A binder for this SMI1/KNR4 family protein from Bacillota faces a mixed surface, where hydrophobic side chains lie among acidic and basic ones across strands, loops and a helical stretch. It has to cover the greasy parts without leaving nearby polar groups short of partners.

The target sequence is: MKDIIQTINNLENMRFIKPASIEQIIEAEKELGVNFADDYIKYVKKYGAISAKGIELTGVTTHERLSVVSITKKERNINPNIPANMYVIENTAIDSLITLQDETGKVYTITPNETPKLNCNSLSEYIEKSNF

The starting design, a helical minibinder of 93 residues, is: SEEERRDKQRQKVIITHSIKYLKFMLYIAKDVEKDSKDPDQKKRARELQAELREKIAFAEGLFTAKGLNADQVDAILSRILAEMLRKLDELRA

Predicted starting complex, target first:
Amino acid sequence: MKDIIQTINNLENMRFIKPASIEQIIEAEKELGVNFADDYIKYVKKYGAISAKGIELTGVTTHERLSVVSITKKERNINPNIPANMYVIENTAIDSLITLQDETGKVYTITPNETPKLNCNSLSEYIEKSNF
Amino acid sequence: SEEERRDKQRQKVIITHSIKYLKFMLYIAKDVEKDSKDPDQKKRARELQAELREKIAFAEGLFTAKGLNADQVDAILSRILAEMLRKLDELRA
């Protein structure tokens, strides 16, 4: 079993914004109408949002471009096929691929006019796949 | 040519990732300026923000630059990123 904090700490050139408070996390869940997965909560509590070589995750932060709330709302307006229980964890900006997570920790990819496709089962697994 | 097309796509990927990373560093520098109680650190944070904005603008210009291949673009941006990361780490120390 891979811990999300350990996985993030092993990333090359990792930098982070700042820890999110539990109040900020609860408010983000309420604004989106979702439950964040346990690994996503653990991640944002420690780091808020991160960037590293080859990956930039959304997070719980005041910076709009990094905010899971802002990005998920924006993408929902663009793509009505995004399930209401999922939130955006990465927008690569290169192949129009949007990466989503649900409350169980499963990670999906979605393209316009398509339903989400299962990619992997956790945030740690997603990060490891993205790093190759 | 097909080789030229692949090289241009590689350049686009490198530039896009570099700009995202520079913008992430900019958010950190903005937070340091906002949160710090030390006037000298606030000043250094503002100065780093200005430098980061300059590097972002430079990187954006690479999308239309002529006479470069992907390896050259990578070398230029890797050096810029390393320099900005070092300054950011010094700012947060």

All structures and binding effects here are computed predictions, not experimental measurements. Each trial mutates the best design so far and is compared with it. Mutations always belong to the binder.

## Trial 1: I28T

What happens when an isoleucine in helix 1 becomes a smaller, more polar threonine?

Result: I28T is predicted to be very harmful and is dropped. I28 only grazes the target's R15, F16 and I17. Threonine keeps the latter two within reach, while the binder's F24 loses its packing against the target's E56. Hydrophobic bulk may matter here, but these modest changes do not explain so large a penalty.

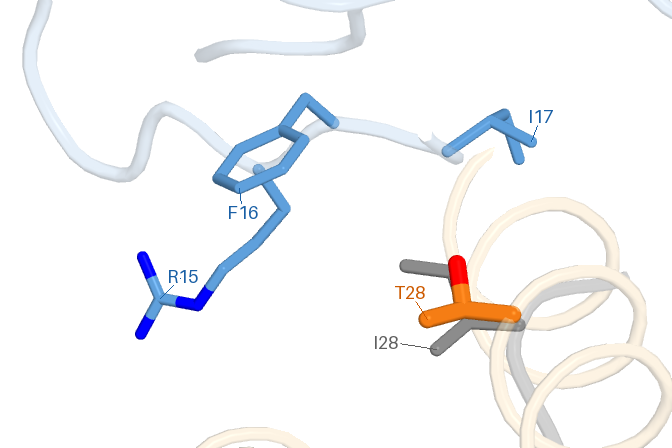
I28T beside the target's R15, F16 and I17, with the old side chain gray, the new one orange and target residues blue. Each close-up shows one of several predicted models, with close polar atoms joined by dashes; only those that persist from model to model count as bonds in the text.

## Trial 2: F24I and D35N

How does helix 1 respond to exchanging an aromatic ring for a branched chain, and an acid for an amide?

Result: The pair is predicted to be severely harmful and is discarded. The variant cannot be placed reliably on the target. Beforehand, F24 nestles among the target's R15, F16, I17, A49, I50, S51, E56 and L66, and D35 forms a salt bridge with its K18. Isoleucine probably cannot fill the ring's space, though neither mutation is tested alone.

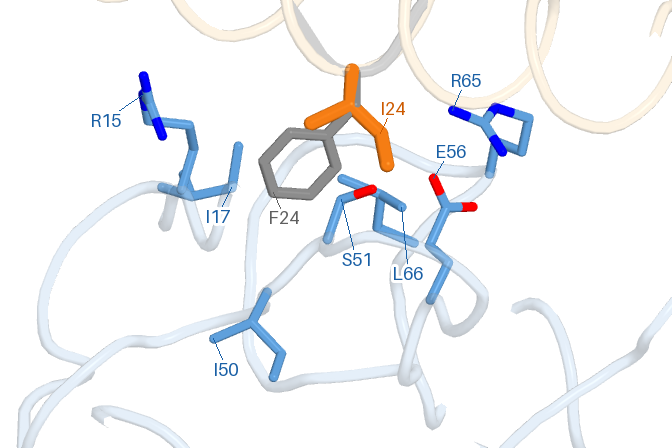
F24I, overlaid on the earlier design's pose, with the target's R15, I17, I50, S51, E56, R65 and L66.

## Trial 3: M25L and L85N

What follows from putting leucine at 25 in helix 1 and asparagine at 85 in helix 3?

Result: Together they are predicted to be helpful, and both are carried forward. M25 has no stable target contact, whereas L25 leans on the target's R15. L85 rests against the target's N13 and R15; N85 instead hydrogen bonds to R15, including through a backbone link. The binder's Y21 and I28 also settle against R15, and Y21 against A52, while its R92 loses hydrogen bonds to the backbone of the target's F16 and I17.

Arginine offers both a greasy stem and a polar tip, so this mixed surrounding plausibly suits it. The credit cannot be divided between the mutations.

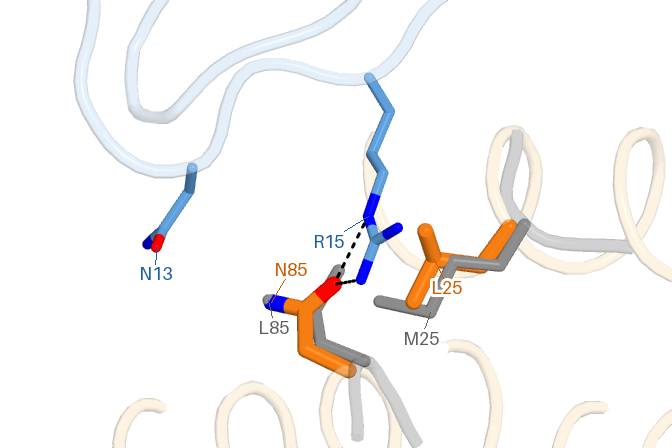
L85N and M25L with the target's N13 and R15.

## Trial 4: K20T

Can a short threonine stand in for a long lysine in helix 1?

Result: K20T is predicted to be harmful, so lysine stays. K20 lies along the target's E56, makes a backbone hydrogen bond with R65 and hydrogen bonds to the backbone of N91. Threonine merely brushes E56 and R65. It likely lacks the reach and positive tip that this partly acidic patch favors.

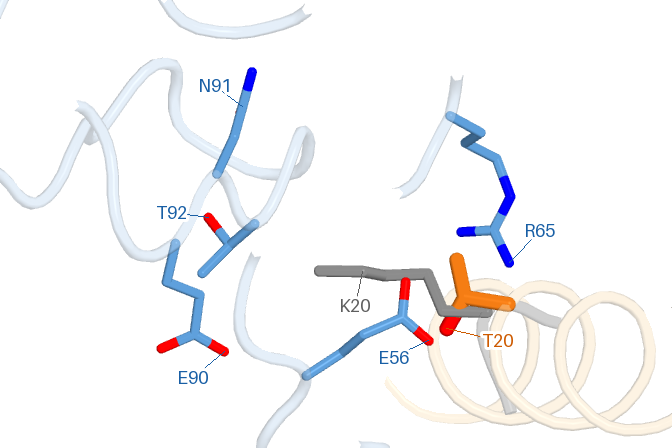
K20T with the target's E56, R65, E90, N91 and T92.

## Trial 5: K20D and Y21Q

What if that lysine becomes an acid and the neighboring tyrosine a glutamine?

Result: The prediction is strongly harmful, and neither is kept. D20 retains the backbone hydrogen bond and gains a salt bridge with the target's R65, but loses the N91 bond and brings negative charge close to E56. Y21 hydrogen bonds to the target's N13 backbone and lies against N13, R15, S51 and A52, whereas Q21 only skims S51. The binder's L88 also leaves R15. Repulsion and lost packing may both outweigh the new bridge.

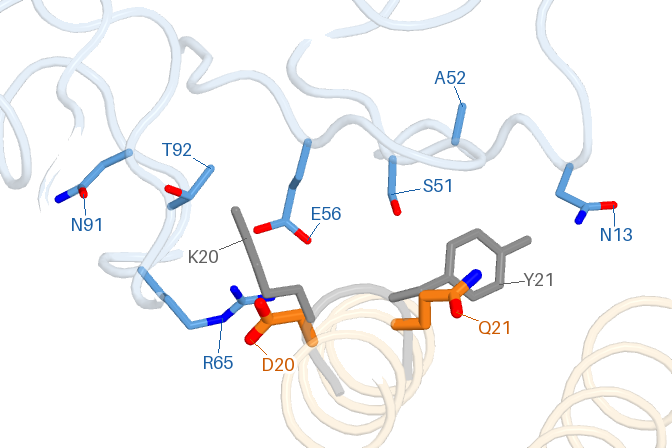
K20D and Y21Q with the target's N13, S51, A52, E56, R65, N91 and T92.

## Trial 6: Y21L and Y27D

What comes of replacing both helix 1 tyrosines, with leucine and aspartate?

Result: This combination is predicted to be harmless, but offers no gain and is not adopted. L21 loses the hydrogen bond to the target's N13 and only grazes S51 and A52. Y27 rests against the target's H63, R65 and L66; D27 keeps H63 and forms a salt bridge with R65. The binder's K20 loses its backbone bond with R65. A loss at one position may be masking a gain at the other.

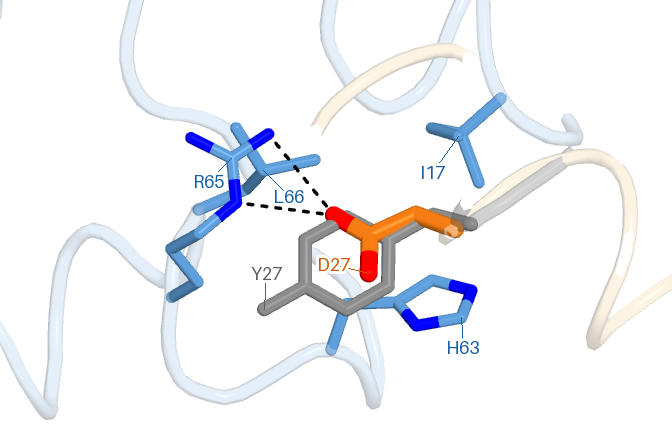
Y27D with the target's I17, H63, R65 and L66.

## Trial 7: N85Q

Does it matter if the amide at 85 sits one carbon farther from helix 3?

Result: Lengthening it is predicted to be harmful, and N85 remains. Glutamine loses asparagine's hydrogen bonds to the target's R15, making only glancing contact with it and N13. The binder's L88 comes away from R15 too. Since the functional group is unchanged, its placement is the likely issue.

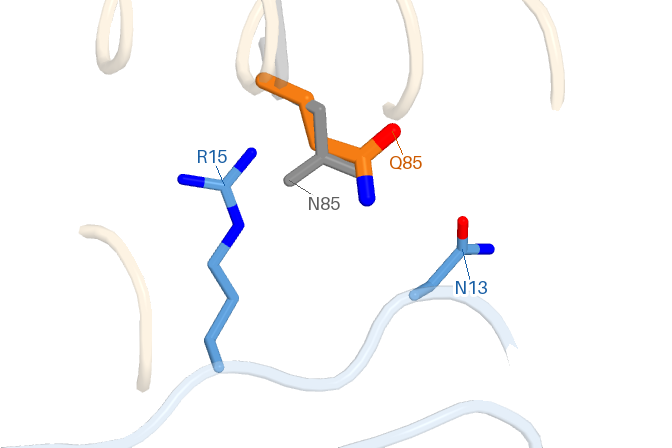
N85Q with the target's N13 and R15.

## Trial 8: K23R

How does swapping one basic residue for another in helix 1 fare?

Result: K23R is predicted to be harmless, and the best design so far stands. K23 just reaches the target's R65. Arginine brings its positive charge close to that residue, and the binder's K20 loses its backbone bond there. Solvent may soften the repulsion.

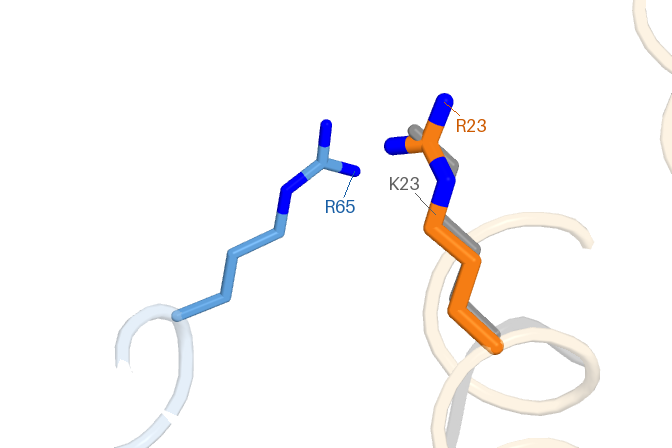
K23R with the target's R65.

## Trial 9: Q9R

What does adding a positive charge early in helix 1 do?

Result: The mutation is predicted to be neutral and is left out. Q9 brushes the target's I94 and D95, and R9 forms a salt bridge with D95. Exposed ion pairs often gain little because both partners are already well hydrated, which may apply here.

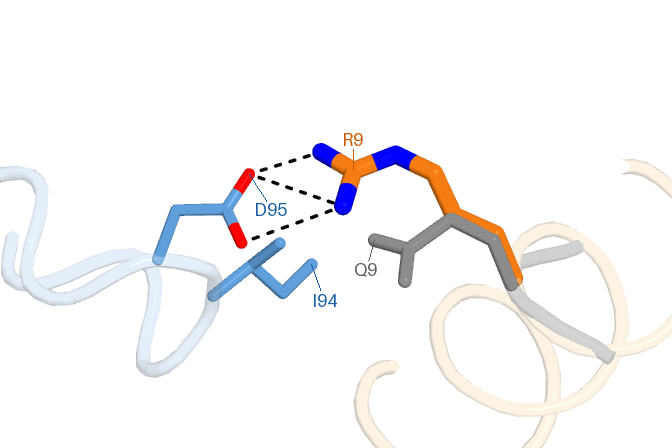
Q9R with the target's I94 and D95.

## Trial 10: F24K and I28L

How does helix 1 fare with lysine at 24 and leucine at 28?

Result: These mutations are predicted to be very harmful and are rejected. No dependable bound arrangement emerges. F24 ordinarily sits among the target's F16, I17, I50, L66 and their neighbors, with I28 against R15. Burying a charge in that largely hydrophobic spot is probably costly, although I28L may contribute.

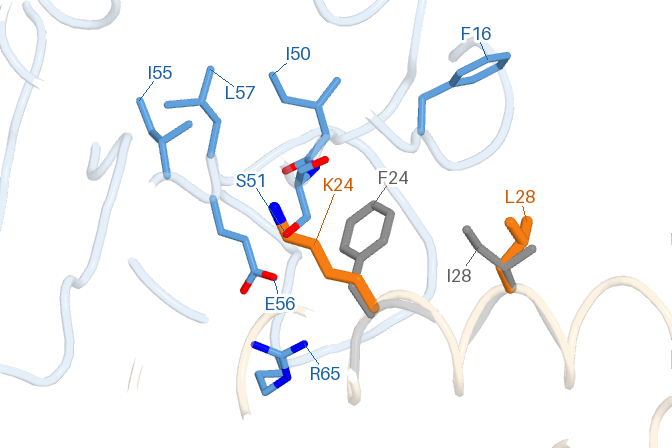
F24K, overlaid on the earlier design's pose, with the target's F16, I50, S51, I55, E56, L57 and R65.

## Trial 11: Y21I

What happens when the tyrosine at 21 alone becomes isoleucine?

Result: Y21I is predicted to be harmful, so tyrosine is retained. Isoleucine gives up the hydrogen bond to the target's N13 and the packing around R15 and A52, only skimming S51. New hydrogen bonds, from the binder's K20 to the target's T92 backbone and from its Y27 to R65, do not compensate. Tyrosine's ring and hydroxyl appear useful, which suggests that Y27D may have offset Y21L in trial 6.

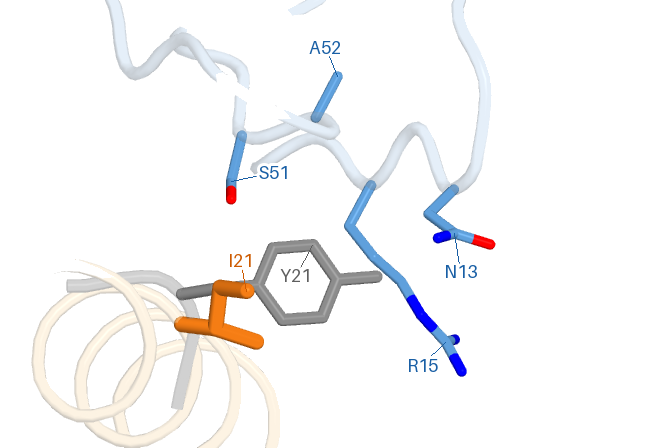
Y21I with the target's N13, R15, S51 and A52.

## Trial 12: Y27S

And what if the tyrosine at 27 alone becomes serine?

Result: Y27S is predicted to be helpful and joins the best design so far. Serine keeps contact with the target's H63 but gives up R65 and L66. Farther along the helix, the binder's K12 gains a salt bridge with the target's D95. The local contacts do not explain the gain; perhaps a smaller residue lets the helix settle more comfortably.

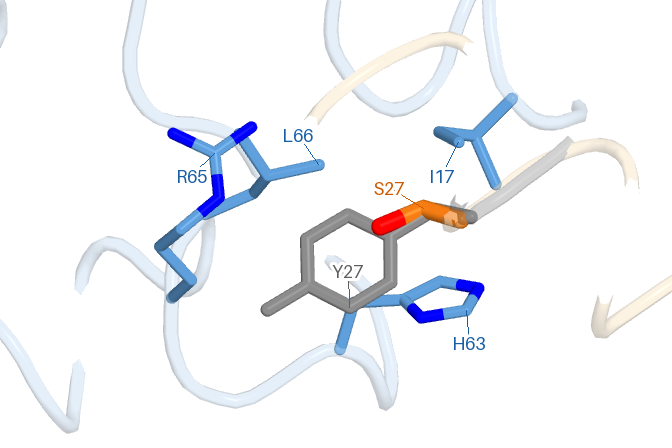
Y27S with the target's I17, H63, R65 and L66.

## Trial 13: D40N

Does removing a negative charge from helix 2 change anything?

Result: D40N is predicted to be harmless and is not taken up. Neither residue makes lasting contact with the target. Elsewhere, the binder's D35 gains a salt bridge with the target's K18, and the K12 bridge to D95 disappears, suggesting that these outlying pairs shift easily.

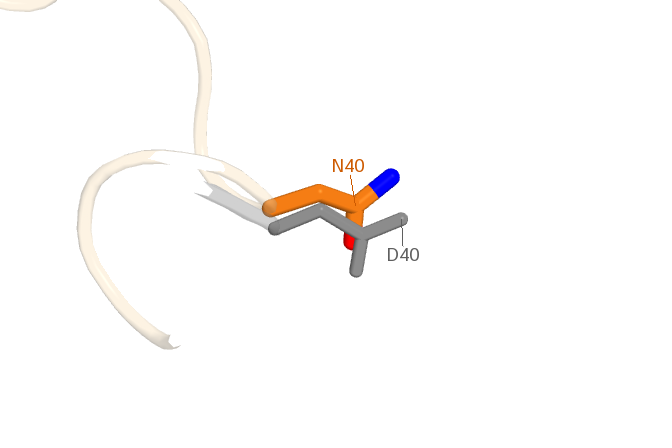
D40N, with no target residue close enough to be drawn.

## Trial 14: H17S and L88W

What results from shrinking position 17 in helix 1 while enlarging 88 in helix 3?

Result: The two together are predicted to be harmful and are set aside. H17 rests on the target's G54, a contact serine loses. W88, like leucine, lies against the target's R15, but the binder's N85 loses its backbone bond there. The binder's I28 gains contact with I17, while its T16 leaves A93 and its K12 leaves D95. Either a gap at 17 or crowding at 88 could be responsible.

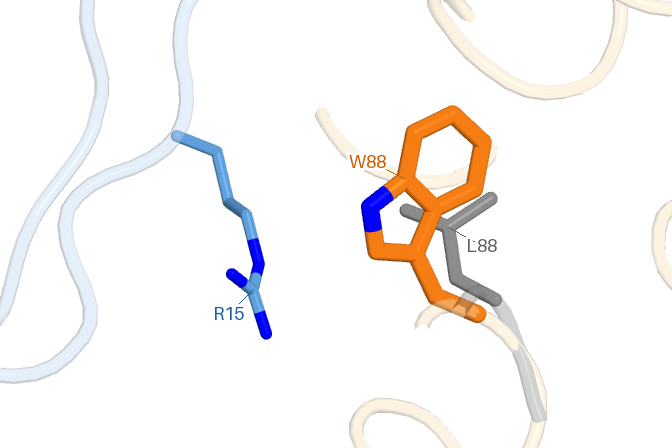
L88W with the target's R15.

## Trial 15: L88M

How does a flexible methionine compare with leucine at 88?

Result: The exchange is predicted to be harmless, with no advantage, so leucine stays. M88 preserves the contact with the target's R15, and the binder's D35 picks up the K18 salt bridge. Similar size and hydrophobicity probably make the two interchangeable.

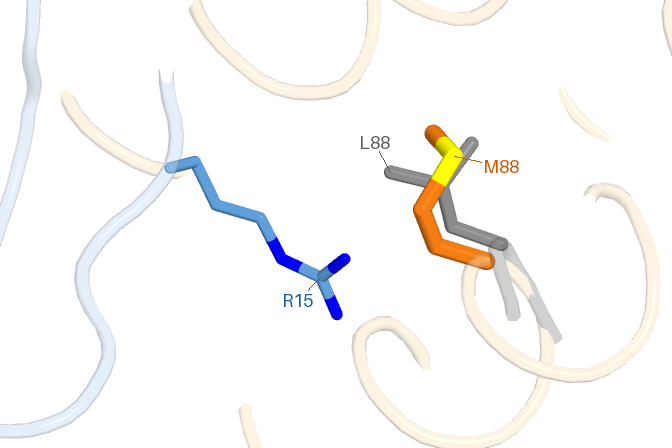
L88M with the target's R15.

## Trial 16: S27G and L88R

What happens with glycine at 27 and arginine at 88?

Result: The predicted effect is severely harmful, and both are discarded. The variant's position on the target becomes uncertain. Before the change, S27 touches the target's H63 and L88 its R15. Glycine may loosen helix 1, and arginine may repel R15, but their effects cannot be separated.

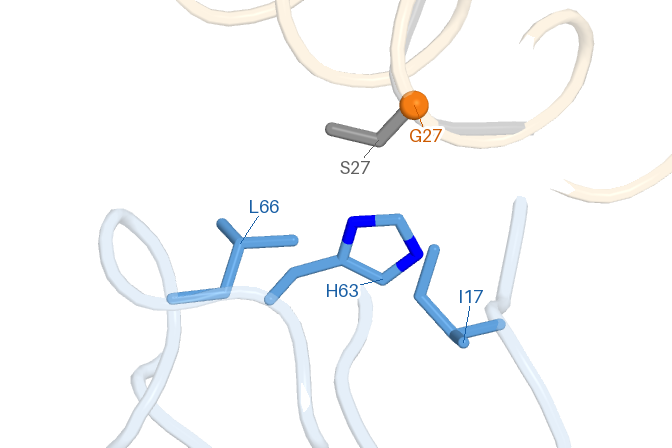
S27G, overlaid on the earlier design's pose, with the target's I17, H63 and L66.

## What this target wants

The overall best design comes from trial 12 and carries M25L, Y27S and L85N. It is predicted to bind far better than the start, with a confidently modelled interface.

Its sequence is: SEEERRDKQRQKVIITHSIKYLKFLLSIAKDVEKDSKDPDQKKRARELQAELREKIAFAEGLFTAKGLNADQVDAILSRILAEMNRKLDELRA

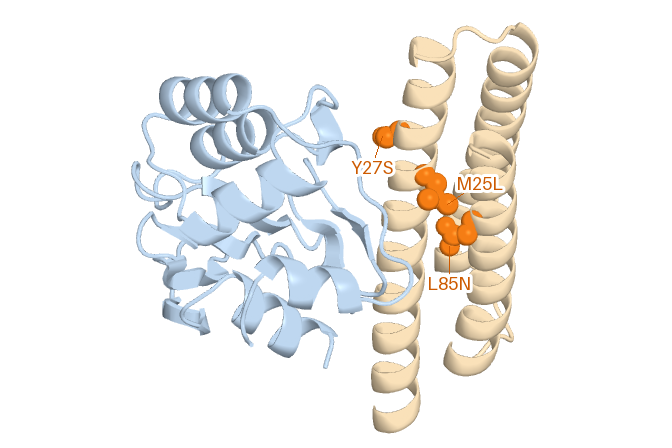
The final complex, with the target pale blue, the binder pale orange and side chains that differ from the start as orange spheres.

The predictions favor an interface carried by helix 1. Phenylalanine at 24 fills the patch around the target's F16, I17, I50 and L66, although its replacements are tested only alongside other mutations. Lysine at 20 reaches the target's E56, E90 and N91, tyrosine at 21 combines packing with a hydrogen bond to N13, and serine is preferred to tyrosine at 27, beside H63.

Around the target's R15, the predictions favor hydrophobic residues, with leucine at 25, isoleucine at 28 and leucine or methionine at 88. Helix 3 adds polar partners, asparagine at 85 and aspartate at 89.

They argue against threonine at 20 or 28, isoleucine at 21 and glutamine at 85. Paired mutations also counsel caution with an acid at 20, loss of the ring at 24, glycine at 27, and tryptophan or arginine at 88. An extra salt bridge at the rim brings little predicted benefit by itself.